# Side-chain chemistry at an antibody interface with a bacterial HPt domain

The starting design was an antibody Fv set against a mostly helical surface of an HPt domain-containing protein from an unclassified bacterium. All structures and binding effects described here were computed rather than measured, so they may be mistaken.

Target sequence: MSVETSTVESVLNLAEAMSNLDGDTELLQEIMEIFLETAEGQLAAIQSGIEAGDVKQVAVDAHGMKGGASNFCARNFVNCALKLELKAKEGNLDGAQELLDNMQEAFRELQEVATFINWDEVEKNWNN

Starting design: VH: QVQLQQSGPRLVRPSQTLSLTCAISGDSLSSGVSRLNWIRQSPSRGLEWLGYTLLFGFPYNDYAVSVKSRITVNPDTSRNQFTLQLNSVTPEDTALYYCARGISFRAFGYWGQGTLVTVSS VL: QSALTQPASVSGSPGQSITISCTGTSSGVVDFKYLSWYQQHPDKAPKVLLYYVNKRFSGVSSRFSGSKSGNTASLTISGLQAEDQADYHCSSIDRRSEVVFGGGTKLTVL

Modelled complex:
């Protein structure tokens, strides 16, 4: 296992993600690229929701990002998104900024390791 | 086996909104990832891709430039279906409309049966 | 005018091989990596045959094969059969990642 592969596996579980998608490497790559492309806008929408006190918007947006990241088995991001979603569902946003900050840090980590993904190797490992 | 079944009105007046529904069986929109497309076909323009929704926790929409200002595609996971809305239609929107589920980026593996929509007074 | 050009018609006899071309035009830029082929019988929805140039969809006969060279992709149907008589469409994407379809080719089996 290369250093780049070990670094990626510390953040997301590509083997489980491939199993969940029945080995569709092109689909996994497509949804990851779109998630990475759109995540900053979604996190900014959550930030605006917190500032406006809009508990419903925060819950919905956190839920969507949690579902998206679950496809990559990115456990840290998924856990951070879940905590914010549950906080918003309680009907208050006290402490929500810290939870969003944690989500943003988890996103930066995911974004960084995604540059090391070797999609040919991901597909090869699935086919073996 | 994945199957797509379309429904919606076959006659729409100019300036109104065309609305079509595509129901999916043999697979669930609420689990996994789906590429949900609308394509139309007319004698004058042939096959024309209108846009898609990629659904993988939240919807991501990407629409053809020619219709982007008038189109909305909405998934409904609770009913296992998705809809097309096309606003402000003209007779040039008369076509056979298909929903399609993608098998890869911009490739369409499963198609609905088609709905011929006529736009006229 | 489509960014992809197909011959309006082709014909062949049972048992022969035929090839249908799909060529990028000078007016459009197409990414042939994403080229797909569809078969459409009268009054039926299209059915995918190939995607990513030469990948056959599940259940599609190995008589259908695809290739590309330069700005032209080709669908080859070997061992031509009467039921192959249909319209054939190619598609790919333009530089905006929007889907473009060729004008279609009517295959007649004589």
């Amino acid at each position: 296992m290369s250093v780049e592969t070990s670094t990626v596996e510390s953040v997301l579980n590509l083997a489980e993600a491939m199993s969940n998608l029945d080995g569709d490497t092109e689909l996994l790559q497509e949804i990851m690229e779109i998630f990475l492309e759109t995540a900053e806008g979604q996190l900014a929408a959550i930030q605006s929701g917190i500032e406006a006190g809009d508990v419903k918007q925060v819950a919905v947006d956190a839920h969507g990002m949690k579902g998206g990241a679950s496809n990559f088995c990115a456990r840290n991001f998924v856990n951070c998104a879940l905590k914010l979603e549950l906080k918003a569902k309680e009907g208050n946003l006290d402490g929500a900024q810290e939870l969003l900050d944690n989500m943003q840090e988890a996103f930066r980590e995911l974004q960084e390791v995604a540059t090391f993904i070797n999609w040919d190797e991901v597909e090869k490992n699935w086919n073996n | 086996q994945v199957q797509l079944q379309q429904s919606g009105p076959r006659l729409v007046r100019p300036s109104q909104t065309l609305s079509l529904t595509c129901a999916i069986s043999g697979d669930s929109l609420s689990s996994g990832v789906s590429r949900l497309n609308w394509i139309r076909q007319s004698p004058s323009r042939g096959l024309e891709w209108l846009g898609y929704t990629l659904l993988f926790g939240f919807p991501y929409n990407d629409y053809a430039v020619s219709v982007k200002s008038r189109i909305t595609v909405n998934p409904d996971t609770s009913r296992n279906q998705f809809t097309l809305q096309l606003n402000s239609v003209t007779p040039e929107d008369t076509a056979l409309y298909y929903c399609a589920r993608g098998i890869s980026f911009r490739a369409f593996g499963y198609w609905g049966q088609g709905t011929l929509v006529t736009v006229s007074s | 005018q489509s960014a992809l050009t197909q011959p309006a018609s082709v014909s062949g006899s049972p048992g022969q091989s035929i090839t249908i071309s799909c060529t990028g035009t000078s007016s459009g830029v197409v990414d042939f990596k994403y080229l797909s082929w569809y078969q459409q019988h009268p009054d039926k929805a299209p059915k995918v045959l190939l995607y990513y140039v030469n990948k056959r969809f599940s259940g599609v006969s190995s008589r259908f094969s695809g290739s590309k060279s330069g700005n032209t992709a080709s669908l080859t149907i070997s061992g031509l059969q009467a039921e192959d008589q249909a319209d054939y469409h190619c598609s790919s994407i333009d530089r905006r990642s929007e889907v473009v379809f060729g004008g279609g080719t009517k295959l007649t089996v004589l």

Numbering is sequential along each chain, without an antibody scheme. Much of the starting interface came from CDR-H2. Heavy-chain Y52, L54, F56 and Y60 covered the target helix bearing E30, I31 and I34, with F56 also reaching target G68 and N71, while heavy-chain F58 lay against target F35, Q42 and G64. From the other loops, heavy-chain V33 and R35 met target L27, and heavy-chain F105 met target E30. Each mutant was compared with its parent sequence, the best design up to that point.

## CDR-H3 and CDR-H2

Heavy-chain S104G removed a CDR-H3 side chain that had no consistent contact with the target. The mutant scored above the starting design and became the parent sequence. The glycine only grazed target D24, which hardly explained the gain; its backbone freedom may have let the loop settle more comfortably.

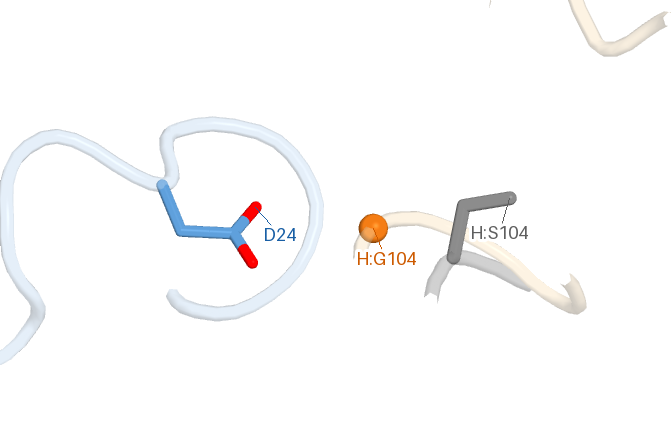
Heavy-chain S104G beside target D24, with the old side chain in gray, the new residue in orange and the target in blue. In every panel, a dashed line is a polar contact in that particular model; some don't hold up in repeat predictions, and the text doesn't count them.

Heavy-chain F58G removed the CDR-H2 ring that rested against target F35, Q42 and G64. Predicted binding was far weaker, and F58 stayed. The mutant could not be placed reliably, so its contacts were unknown. A target glycine leaves room for a ring to lie close to a helix, and losing that fit was a plausible cause.

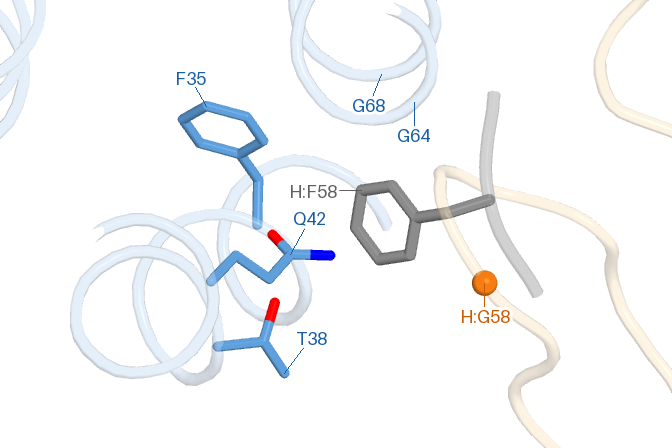
Heavy-chain F58G with target F35, Q42 and G64.

## The acidic patch around target D24, E26 and E30

Light-chain K33N replaced a CDR-L1 lysine that formed a salt bridge with target E26 in the parent sequence. The change was predicted to impair binding and was dropped. The shorter, neutral asparagine made no lasting contact, suggesting that the charge pair was useful in this particular background.

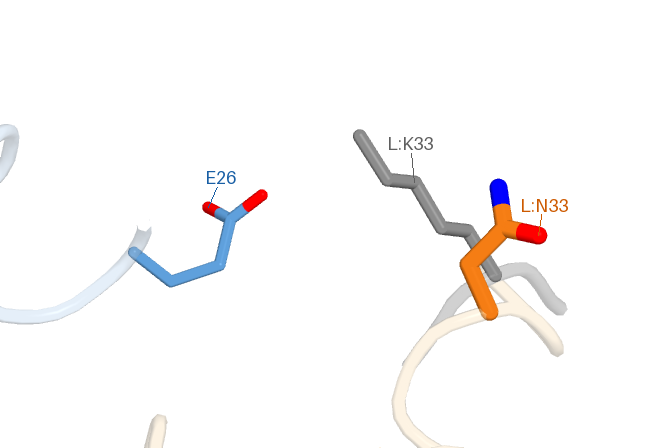
Light-chain K33N beside target E26.

Heavy-chain R35I altered a CDR-H1 arginine that lay against target L27 and, in this parent sequence, paired with target D24. The calculation favored the mutant, so R35I was carried forward with S104G. Isoleucine gave up the salt bridge and only brushed L27, but its neighbors shifted. Heavy-chain F105 reached target L27, heavy-chain L54 traded target E30 for I34, and light-chain K33 settled against target E26, while heavy-chain Y52 lost its hydrogen bond to target E30. The smaller residue may have helped by letting the surrounding loops repack.

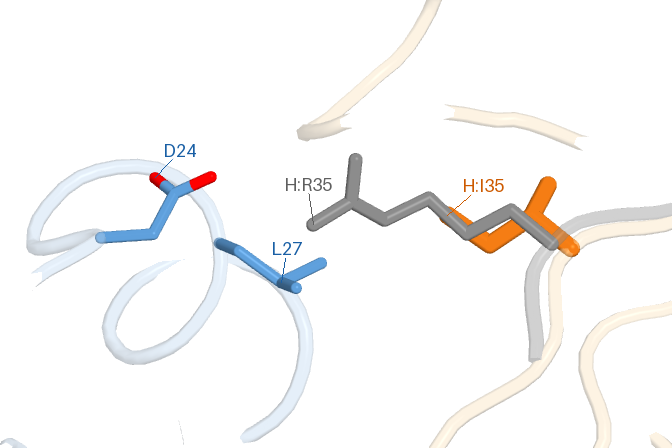
Heavy-chain R35I with target D24 and L27.

Light-chain Y34F took the hydroxyl off a CDR-L1 tyrosine that leaned on target E26 and hydrogen-bonded to target E30. It scored about level with the parent sequence, which was retained. Phenylalanine kept the E26 contact, and heavy-chain V33 and F105 picked up target I31. The hydrogen bond was apparently either worth little or offset by that packing.

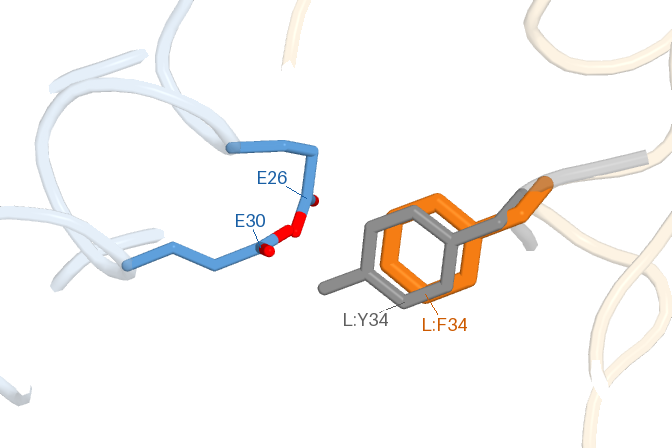
Light-chain Y34F with target E26 and E30.

Light-chain Y34H put a smaller, polar ring in place of the same tyrosine beside target E26 and E30. This was predicted to be tolerated, without a gain, so Y34 stayed. Histidine made only a glancing contact with E26, which suggested that neither the hydroxyl nor the full-sized ring was essential.

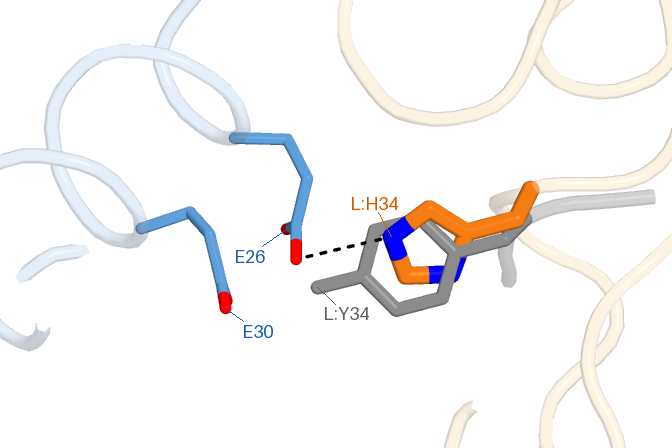
Light-chain Y34H with target E26 and E30.

## Heavy-chain aromatics along the target helices

Heavy-chain F58S exchanged the ring against target F35, Q42 and G64 for a small polar side chain. The mutant scored below the parent sequence and was set aside. Serine hydrogen-bonded to target Q42. Farther away, light-chain Y34 moved its hydrogen bond from target E30 to E26, and light-chain Y52 lost contact with E26. The new polar bond probably could not replace the surface that phenylalanine had buried.

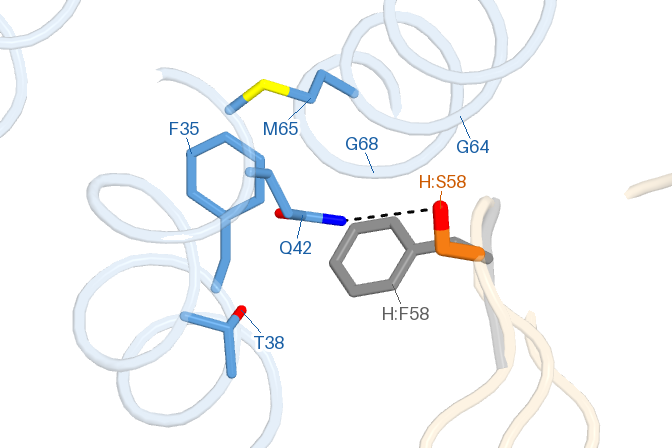
Heavy-chain F58S with target F35, Q42 and G64.

Heavy-chain F105H changed the CDR-H3 ring lying across target L27 and E30. Predicted binding was essentially unchanged, and the parent sequence stood. Histidine lost L27 but stayed against E30 and hydrogen-bonded to it, as did heavy-chain Y52. Among several shifts nearby, the polar gains may have roughly balanced the lost hydrophobic contact.

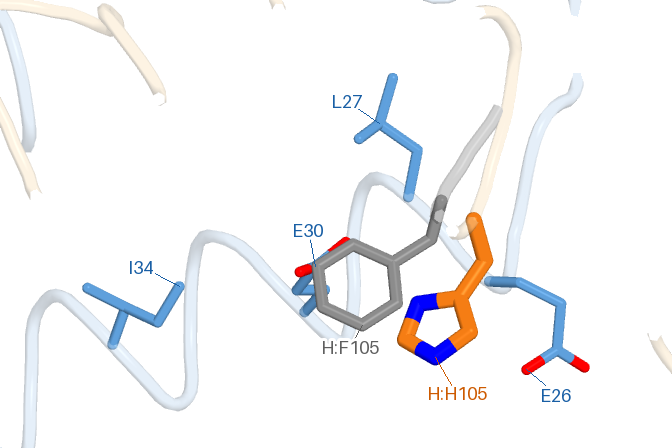
Heavy-chain F105H with target L27 and E30.

Heavy-chain Y60W enlarged a CDR-H2 aromatic that sat on target I34 and T38. The calculation disfavored it, so tyrosine was kept. Tryptophan touched the same residues, but heavy-chain L54 lost target I34, heavy-chain F56 lost target F35, and light-chain K33 lost its close packing with target E26. The bulkier ring may have disturbed the surrounding fit without reaching anything new.

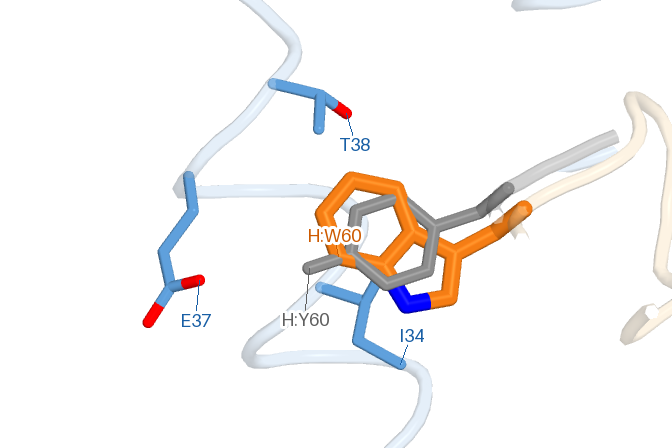
Heavy-chain Y60W with target I34, E37 and T38.

Heavy-chain F105R introduced a positive charge where phenylalanine met target L27 and E30. The change was predicted to be neutral and was not adopted. Arginine lay along target E26 and E30 and formed a salt bridge with E30, but it no longer touched L27. As with histidine, a polar interaction seemed to compensate without adding anything, perhaps because burying charged groups costs them their contact with water.

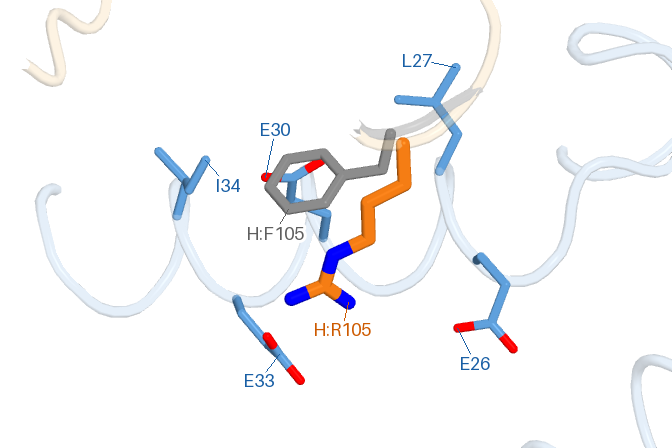
Heavy-chain F105R with target E26, L27 and E30.

Heavy-chain F56S removed a CDR-H2 ring nestled against target I31, I34 and F35, at a position whose backbone hydrogen-bonded to target G68 and N71. The mutant scored about the same as the parent sequence, and F56 was retained. Serine preserved those backbone bonds, while heavy-chain F58 spread onto target I34 and G68 and heavy-chain V33 reached target I31. Backbone placement may have mattered more than the ring here, with neighbors covering some of the vacated surface.

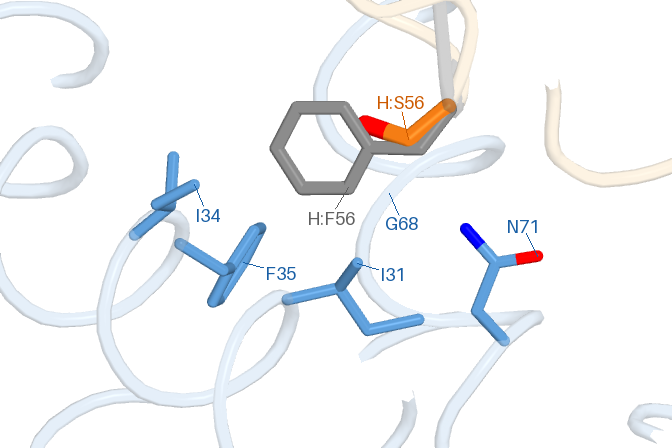
Heavy-chain F56S with target I31, I34, F35, G68 and N71.

Heavy-chain F58G was also made in the parent sequence carrying R35I, again taking the ring away from target F35, Q42 and G64. It was predicted to be severely damaging and was discarded. Glycine had no persistent target contact. Although heavy-chain F56 gained packing against target G68 and N71, it lost target I34, and heavy-chain L54 lost target I31 and I34. Together with the serine result, this suggested that the F58 ring anchored CDR-H2.

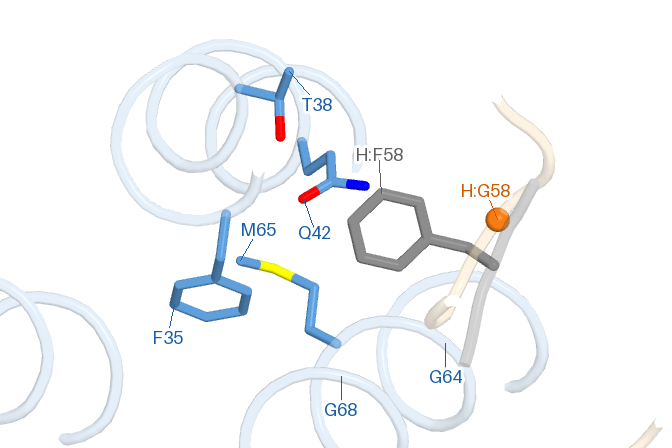
Heavy-chain F58G with target F35, T38, Q42 and G64.

Heavy-chain F105L swapped the ring on target L27 and E30 for a branched aliphatic side chain. Predicted binding was stronger, and F105L joined S104G and R35I in the parent sequence. Leucine kept both partners, whereas histidine and arginine had lost L27. Light-chain Y34 exchanged its hydrogen bond to target E30 for packing, and heavy-chain L54 lost target I34. The contacts alone did not explain the advantage over phenylalanine, though a smaller hydrophobic group may have fitted more easily.

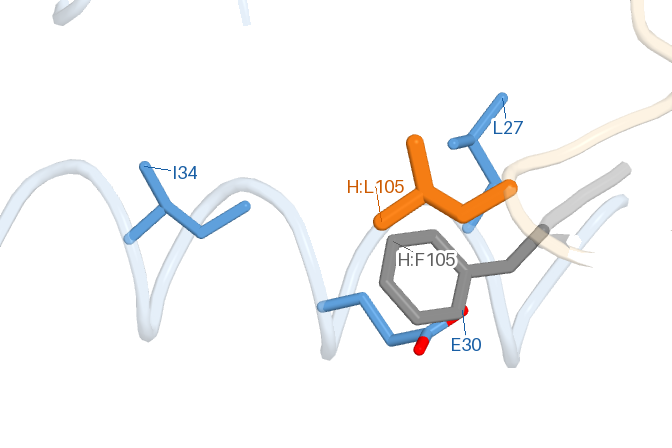
Heavy-chain F105L with target L27, E30 and I34.

## CDR-L1 beside target E26

Light-chain K33N was tested in this updated parent sequence, where the lysine both lay against target E26 and formed a salt bridge with it. This time the change was predicted to be tolerated, with no gain, and K33 stayed. Asparagine again made no stable contact. The value of the salt bridge seemed to depend on the rest of the interface, for reasons the contacts did not reveal.

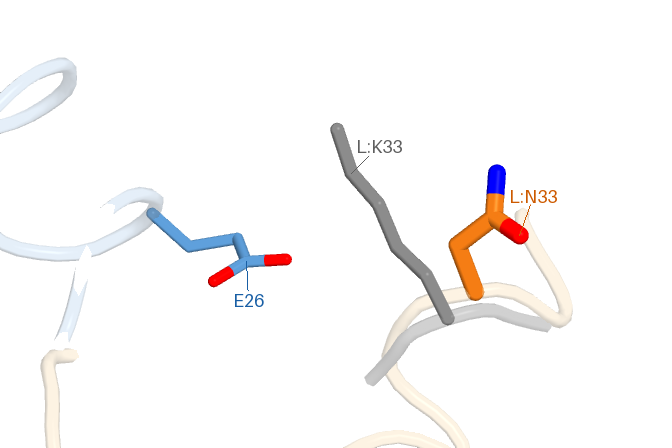
Light-chain K33N next to target E26.

## What this target surface asked of a binder

The best design combined heavy-chain R35I, S104G and F105L. It scored far above the start, and its interface was modelled with confidence.

Final design: VH: QVQLQQSGPRLVRPSQTLSLTCAISGDSLSSGVSILNWIRQSPSRGLEWLGYTLLFGFPYNDYAVSVKSRITVNPDTSRNQFTLQLNSVTPEDTALYYCARGIGLRAFGYWGQGTLVTVSS VL: QSALTQPASVSGSPGQSITISCTGTSSGVVDFKYLSWYQQHPDKAPKVLLYYVNKRFSGVSSRFSGSKSGNTASLTISGLQAEDQADYHCSSIDRRSEVVFGGGTKLTVL

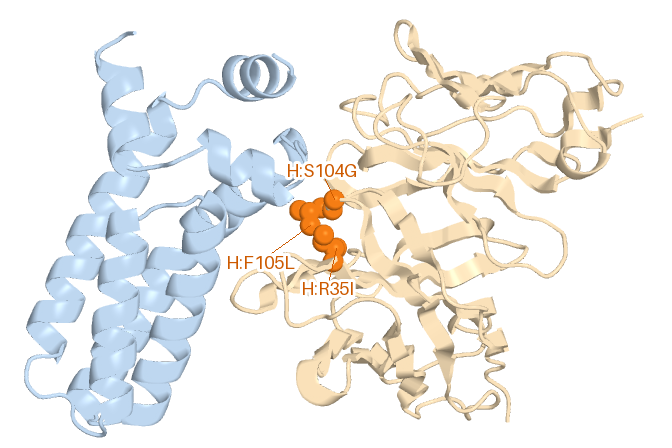
The final complex, with the target in pale blue, the binder in pale orange and the heavy-chain changes R35I, S104G and F105L as orange spheres.

Above all, the predictions favored keeping phenylalanine at heavy-chain 58 against target F35, Q42 and G64, where serine was damaging and glycine much more so. Beside it, they preferred tyrosine to the larger tryptophan at heavy-chain 60, over target I34 and T38. Heavy-chain 56 accepted serine, with its backbone still bonded to the target.

Near target D24, L27 and E30, the calculation favored compact, uncharged residues: isoleucine at heavy-chain 35, glycine at 104 and leucine at 105. Other positions met the acidic groups in the final model, with heavy-chain R106 pairing with target E30, light-chain K33 with target E26, and light-chain Y52 hydrogen-bonding to target D24. Lysine was the safer choice at light-chain 33, although its loss mattered in only one background, and light-chain 34 tolerated other rings.

Overall, the predictions favored well-fitted hydrophobic side chains along the helices. They argued against shrinking heavy-chain F58, enlarging heavy-chain Y60, or assuming that a new hydrogen bond or salt bridge would improve on the packing it replaced.